Student: How does a minibinder grip a site that mixes greasy and sulfur-containing side chains with charged ones? The target is a ketosteroid isomerase-like protein from Azoarcus.

Target sequence: MNDKTLSGNADQAAVREVLERWLAAARKSDLDGIFSCYADEIVAYDAILALRIAGTEAYRKHWQACIEMCPGPVLFQMGELKVEAGTDVAFAFYLLRCGAVDDKGAEQASWMRVTVCLKKKAAGWRIVHEHFSAPFDPQTNKAMFNLAP

Starting binder: GEKFLSLEALKKIMSAIEYFAEEAEKSGQPDAAKLYRKIEKRVKEFLAKNNGKITRKELRRIMRRAAKEAEDEDGYDFGFFPFFFFFFFFSNN

Co-folded model of the target and the binder:
Amino acid sequence: MNDKTLSGNADQAAVREVLERWLAAARKSDLDGIFSCYADEIVAYDAILALRIAGTEAYRKHWQACIEMCPGPVLFQMGELKVEAGTDVAFAFYLLRCGAVDDKGAEQASWMRVTVCLKKKAAGWRIVHEHFSAPFDPQTNKAMFNLAP
Amino acid sequence: GEKFLSLEALKKIMSAIEYFAEEAEKSGQPDAAKLYRKIEKRVKEFLAKNNGKITRKELRRIMRRAAKEAEDEDGYDFGFFPFFFFFFFFSNN
Repeated sequence: MNDKTLSGNADQAAVREVLERWLAAARKSDLDGIFSCYADEIVAYDAILALRIAGTEAYRKHWQACIEMCPGPVLFQMGELKVEAGTDVAFAFYLLRCGAVDDKGAEQASWMRVTVCLKKKAAGWRIVHEHFSAPFDPQTNKAMFNLAP
Repeated sequence: GEKFLSLEALKKIMSAIEYFAEEAEKSGQPDAAKLYRKIEKRVKEFLAKNNGKITRKELRRIMRRAAKEAEDEDGYDFGFFPFFFFFFFFSNN
């Protein structure tokens, strides 16, 4: 019997639960729920603006500003999730459809690439790093928002 | 659709525009900072002319026009639009 396999399954399941909690909170624009998933030392590479955002204070301000510019119901859908967990560190990557429903009822969304790194803390798994991006066309310098799985 | 934004919604939106302008300035992104500051200024000017009232459609129009002017004037499109911010305001023609 391979105890390493059984332990890895439990840790992968726990990491998946954190990501599902993040997704549920993001769908509700619930900043407290979102930030319950982050470690205090979070470093984010968002797709835009700053090279990096470090710490929960700065990242909360960033999240708040993004939510305020997104006035309709938000859309978040996770696809192609892969999780690899050890006993004290983990990573995951997935595609994230994100956007909102506009005032005509149409979905305005695009697919982003996401990589997430986690550490196991006393209170459970916490995200210490996440990286969001869209590919860009080097000929136009424009992000490509029309790609889909 | 054409109802005015509440004072609370407008305050939060103006704070978000200011945040993006400040972050672009801190990051040494002068074209993005210029764009967000132009948007901020034009929204304030619109409010002054319209008794402090603005609809979401009018706000989107101001943002779209400012972004188009920045592309034409500077000749650069560096992808400096936030993915939530730009996606909303420029995908609704």

Tutor: It has to cover the nonpolar surface without stranding polar groups away from water. All structures and binding effects here are computed, not measured. Each variant edits the best binder so far, called the parent, and is compared with it.

Student: What comes of glutamate 23 to tryptophan, aspartate 77 to isoleucine and phenylalanine 85 to leucine?

Tutor: The variant ranks worse, so the parent stays. Trp23 settles against target Leu49 and Ala50, but Ile77 cannot keep the salt bridge to target Lys142, and Leu85 only grazes target Met69. The pose also moves, leaving the cause unclear.

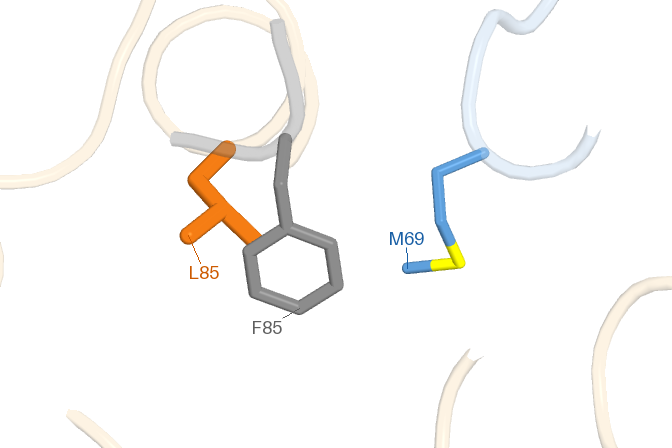
Phenylalanine 85 to leucine beside target Met69, with the old side chain gray, the new one orange and target residues blue. Only one of the repeated predictions is pictured each time, with dashes for its possible hydrogen bonds; the discussion ignores those that don't recur across predictions.

Student: And tyrosine 19 to asparagine with phenylalanine 83 to leucine?

Tutor: It is expected to be a far weaker binder, with no reliable pose. In the parent, Tyr19 lies against target Lys61, His62 and Ala65 and hydrogen-bonds to His62, while Phe83 touches target Cys98. Asparagine may be too short to replace the ring.

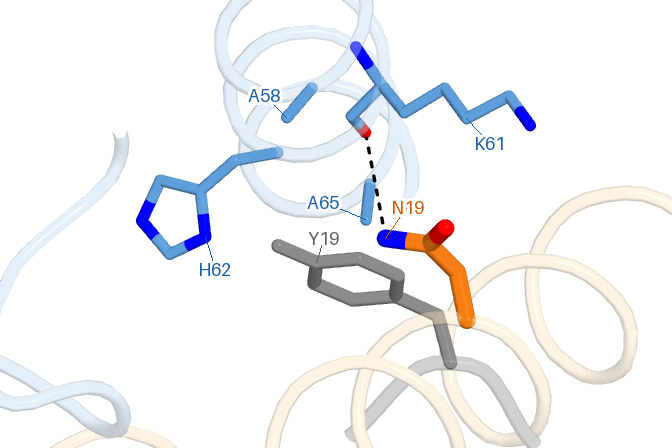
Tyrosine 19 to asparagine near target Lys61, His62 and Ala65.

Student: What about lysine 12 to leucine, isoleucine 13 to tyrosine, and phenylalanines 83 and 85 to alanine?

Tutor: The predicted effect is neutral, and the parent stays. Leu12 still meets target Glu68. The alanines give up the rings' contacts with target Cys98 and Met69, but Tyr13 now rests on Met69, perhaps compensating.

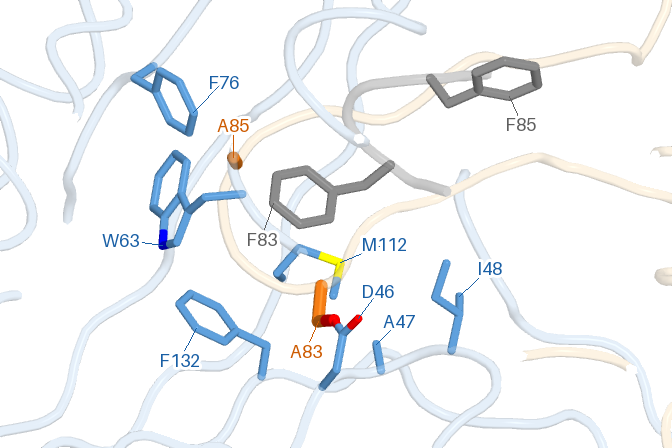
Phenylalanines 83 and 85 to alanine, overlaid near target Ala47, Ile48 and Met112.

Student: Suppose we take tyrosine 19 to serine, glutamate 23 to tyrosine, glycine 79 to tyrosine and phenylalanine 87 to threonine?

Tutor: That is predicted to destabilize the complex greatly, and no pose is trustworthy. The edits remove both Tyr19 and the Phe87 ring that covers target Gln108, Ala109 and Ser110, though neither loss is isolated.

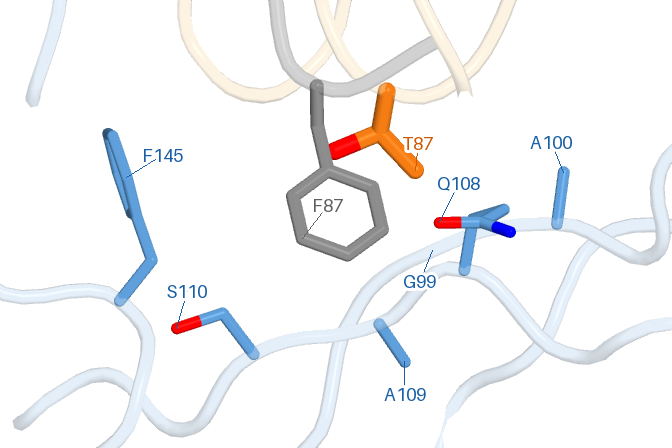
Phenylalanine 87 to threonine near target Gln108, Ala109 and Ser110.

Student: How about tyrosine 19 to leucine, phenylalanine 88 to tryptophan and asparagine 92 to tyrosine?

Tutor: This ranks far worse. Leu19 keeps only target Lys61 and has no hydroxyl for His62. Trp88 keeps target Pro71 but loses Cys70 and Ala100, and Tyr92 finds no lasting partner. Either reduced footprint could be responsible.

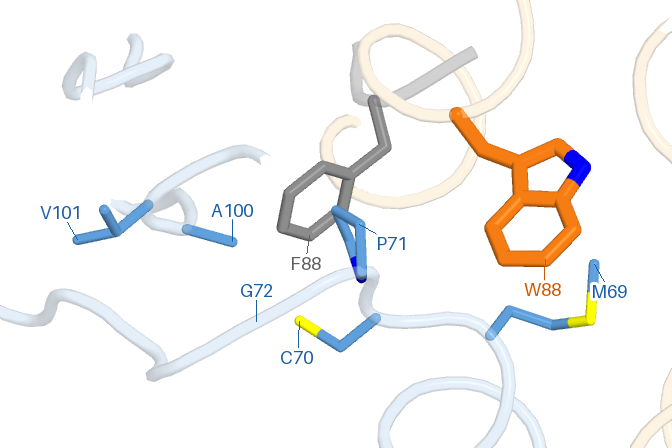
Phenylalanine 88 to tryptophan near target Cys70, Pro71 and Ala100.

Student: And phenylalanine 78 to glutamine with phenylalanine 83 to leucine?

Tutor: It ranks about level, so the parent remains. Position 78 has no lasting contact either way, and Leu83 leaves target Cys98 to brush Ile48. Since Leu83 is tolerated here, its earlier companion, Asn19, probably caused that variant's large drop.

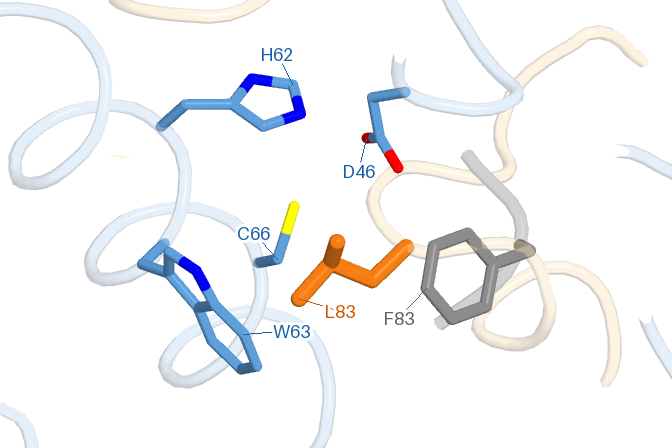
Phenylalanine 83 to leucine, overlaid near target Asp46, His62, Trp63 and Cys66.

Student: What of phenylalanine 78 to leucine, phenylalanine 87 to tyrosine and serine 91 to tyrosine?

Tutor: Predicted stability is essentially unchanged, and nothing is kept. In a shifted pose, Leu78 stays off the target and Tyr87 only skims target Pro71 and Gln108. Tyr91 replaces a hydrogen bond to Gln108 with packing, possibly an even trade.

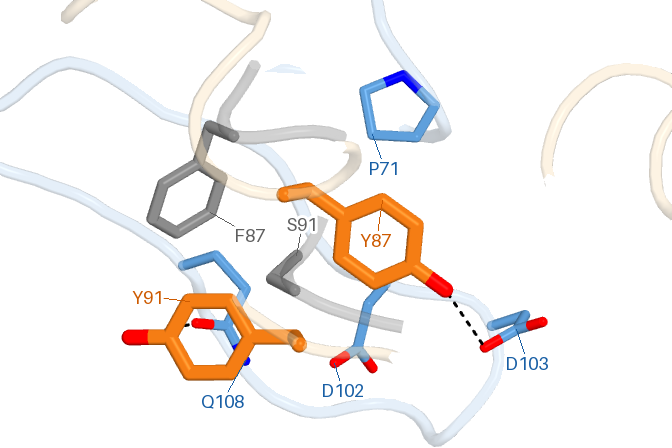
Phenylalanine 87 and serine 91 to tyrosine, overlaid near target Pro71 and Gln108.

Student: What happens with alanine 16 to tryptophan and phenylalanine 20 to isoleucine?

Tutor: The predicted effect is strongly negative, with no dependable pose. Ala16 sits against target Ala65 and Met69, and Phe20 spans those plus Leu49 and Cys66. Tryptophan may crowd the helices apart, or isoleucine may underfill the ring's space.

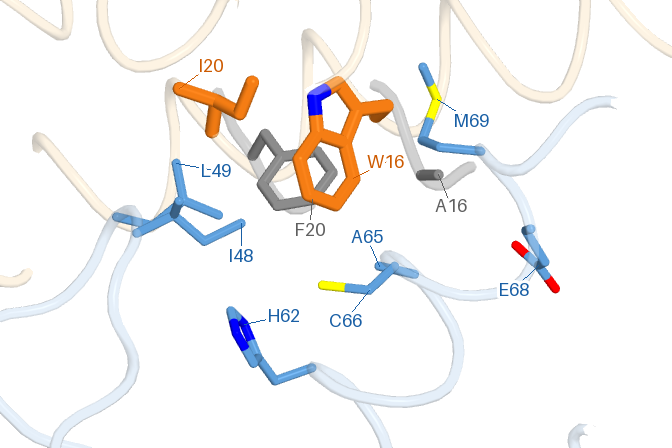
Alanine 16 to tryptophan and phenylalanine 20 to isoleucine near target Leu49, Ala65, Cys66 and Met69.

Student: And serine 91 to threonine with asparagine 92 to phenylalanine?

Tutor: The ranking hardly moves, so the parent stands. The hydrogen bond to target Gln108 disappears, and neither new residue holds the target. As the pose shifts, binder Ser27 bonds to the backbone of target Leu49, perhaps offsetting the loss.

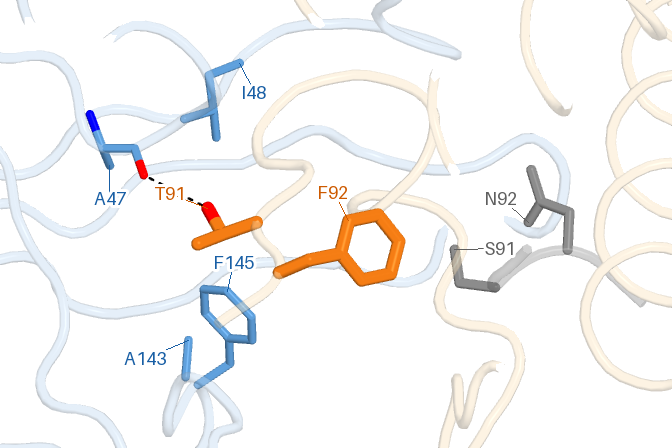
Serine 91 to threonine and asparagine 92 to phenylalanine, overlaid with target Ala47, Ile48, Ala143 and Phe145.

Student: What about alanine 32 to leucine and phenylalanine 87 to arginine?

Tutor: This is predicted to stabilize the complex and becomes the parent. Leu32 just reaches target Leu49. Arg87 leaves the target's Gln108 strand for Phe145, where its positive charge could suit the aromatic ring. The pose shifts too, and binder Ser27 and Arg60 gain hydrogen bonds to the backbone of target Ala50 and Pro71, respectively, so the benefit may be indirect.

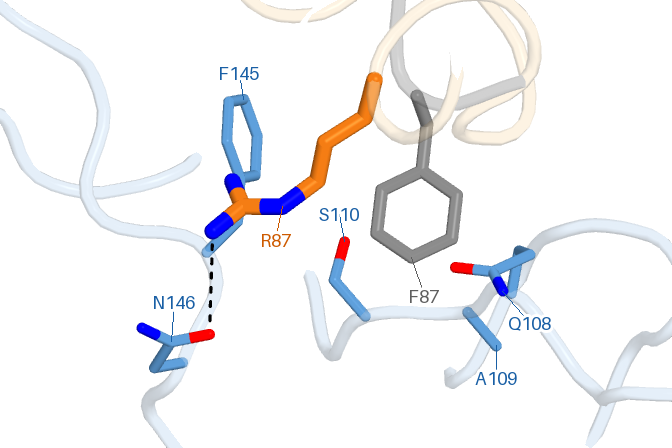
Phenylalanine 87 to arginine near target Gln108, Ala109, Ser110 and Phe145.

Student: How do tyrosine 19 to lysine and phenylalanine 85 to tyrosine fare?

Tutor: We expect a much weaker binder, without a credible pose. Lysine removes the ring at target His62 and could repel target Lys61. Tyr85 also adds a hydroxyl where phenylalanine meets target Met69 and Cys70, so both edits are suspect.

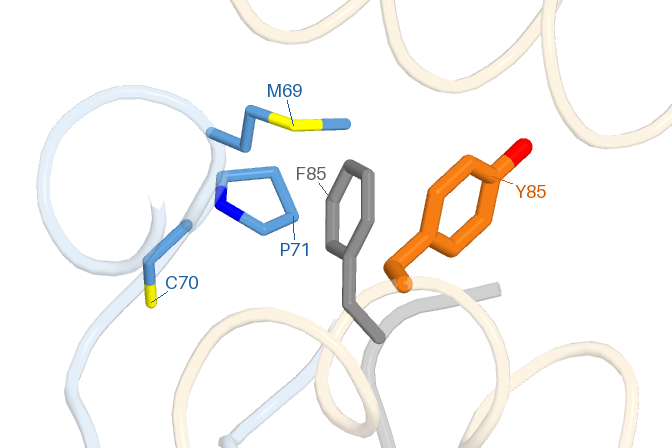
Phenylalanine 85 to tyrosine near target Met69, Cys70 and Pro71.

Student: And serine 27 to asparagine, tyrosine 76 to glutamine and phenylalanine 88 to tyrosine?

Tutor: No real change is predicted, and the parent stays. Asn27 touches target Ala50 but loses the backbone bond, and position 76 remains uninvolved. Tyr88 keeps target Pro71 while losing Asp102 and Gln108. The contacts don't explain why these losses cost so little.

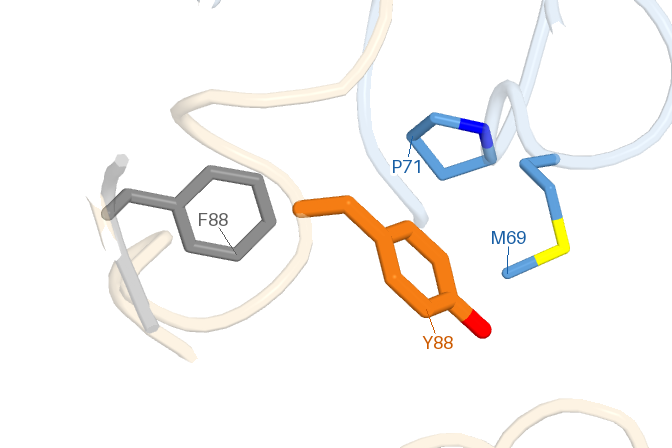
Phenylalanine 88 to tyrosine, overlaid near target Met69 and Pro71.

Student: What comes of glutamate 23 to leucine, tyrosine 36 to phenylalanine and phenylalanine 80 to glutamine?

Tutor: The predicted effect is positive, and all three carry forward. Leu23 nestles against target Leu49, which glutamate only grazes, plausibly a better match for a greasy neighbour. Gln80 trades target Phe145 for Lys142, and position 36 still only brushes target Met69. No edit earns the credit alone.

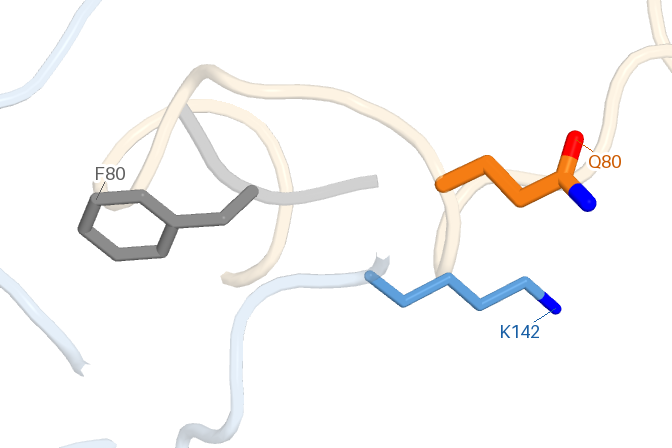
Phenylalanine 80 to glutamine, overlaid near target Lys142.

Student: Consider leucine 32 to alanine, arginine 56 to valine, phenylalanine 88 to tyrosine and phenylalanine 89 to tryptophan.

Tutor: That is expected to be a stronger binder and becomes the parent. Tyr88 spreads over target Cys70 to Gly72 and Ala100 to Asp102. Trp89 keeps target Pro71, adds Met69 and hydrogen-bonds to its backbone, which phenylalanine's ring cannot do. Ala32 and Val56 make only glancing contact. Tyr88 appears earlier in a neutral variant, so its fit probably depends on its neighbours.

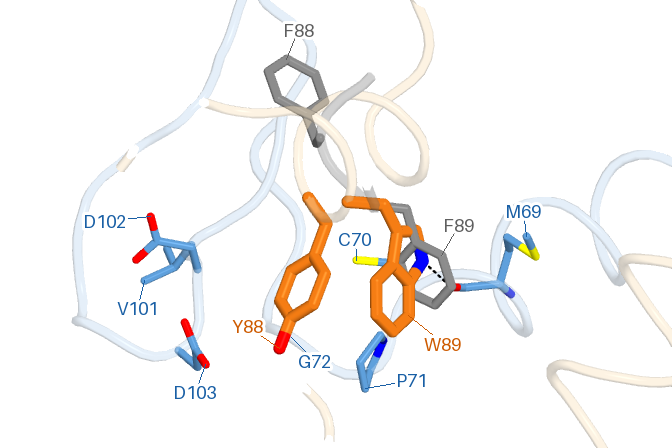
Phenylalanine 88 to tyrosine and phenylalanine 89 to tryptophan near target Met69, Cys70, Pro71 and Asp102.

Student: And isoleucine 13 to leucine, leucine 23 to serine, tyrosine 88 to isoleucine and asparagine 93 to histidine?

Tutor: It ranks worse and is dropped. Leu13 keeps target Met69, but Ser23 loosens from target Leu49 and Ala50. Ile88 loses target Cys70, Gly72 and Val101, and His93 swaps a hydrogen bond to target Asp102 for contact with Lys104. Binder Phe84 also loses target Ile67, Val74 and Phe76, so poorer packing is a plausible cause.

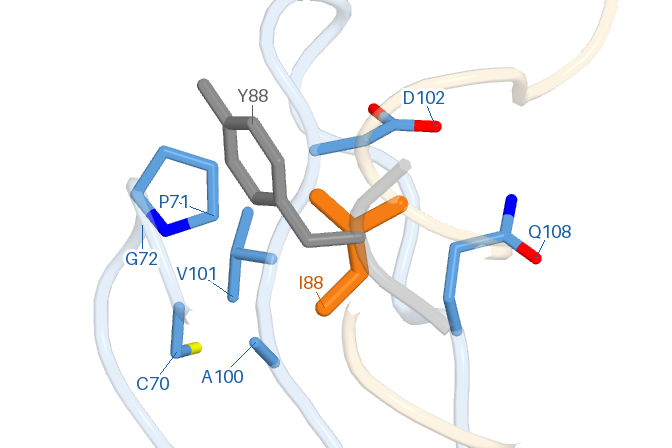
Tyrosine 88 to isoleucine near target Cys70, Pro71, Ala100 and Asp102.

Student: Which design is best overall?

Tutor: The one that introduces Trp89, which ranks far better than the start and has a confidently predicted interface.

Final binder: GEKFLSLEALKKIMSAIEYFAELAEKSGQPDAAKLFRKIEKRVKEFLAKNNGKITVKELRRIMRRAAKEAEDEDGYDFGQFPFFFFRYWFSNN

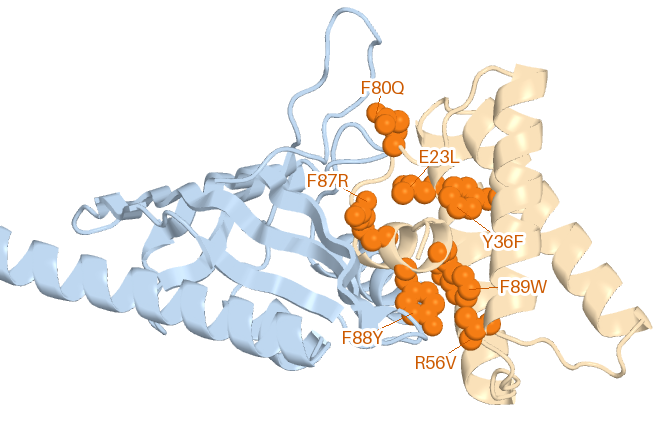
The final complex, target pale blue and binder pale orange, with side chains that differ from the start as orange spheres.

Student: So what does this target want?

Tutor: The predictions favor a binder helix carrying small Ala16, Tyr19 and Phe20 against the target helix from Lys61 to Met69, with nonpolar Leu23 on target Leu49. They also favor aromatic rings at binder 84, 85, 88 and 89 around target Cys66 to Pro71. At the edges, binder Arg87 bonds to the backbone of target Ala109, while binder Arg60 and Asp77 pair with target Asp103 and Lys142. Binder positions 78 and 83 look forgiving.

Avoid replacing Tyr19, since every variant that does so ranks far worse, and avoid combining bulk at 16 with a smaller residue at 20. Because the edits come in groups, each single-position preference remains an inference.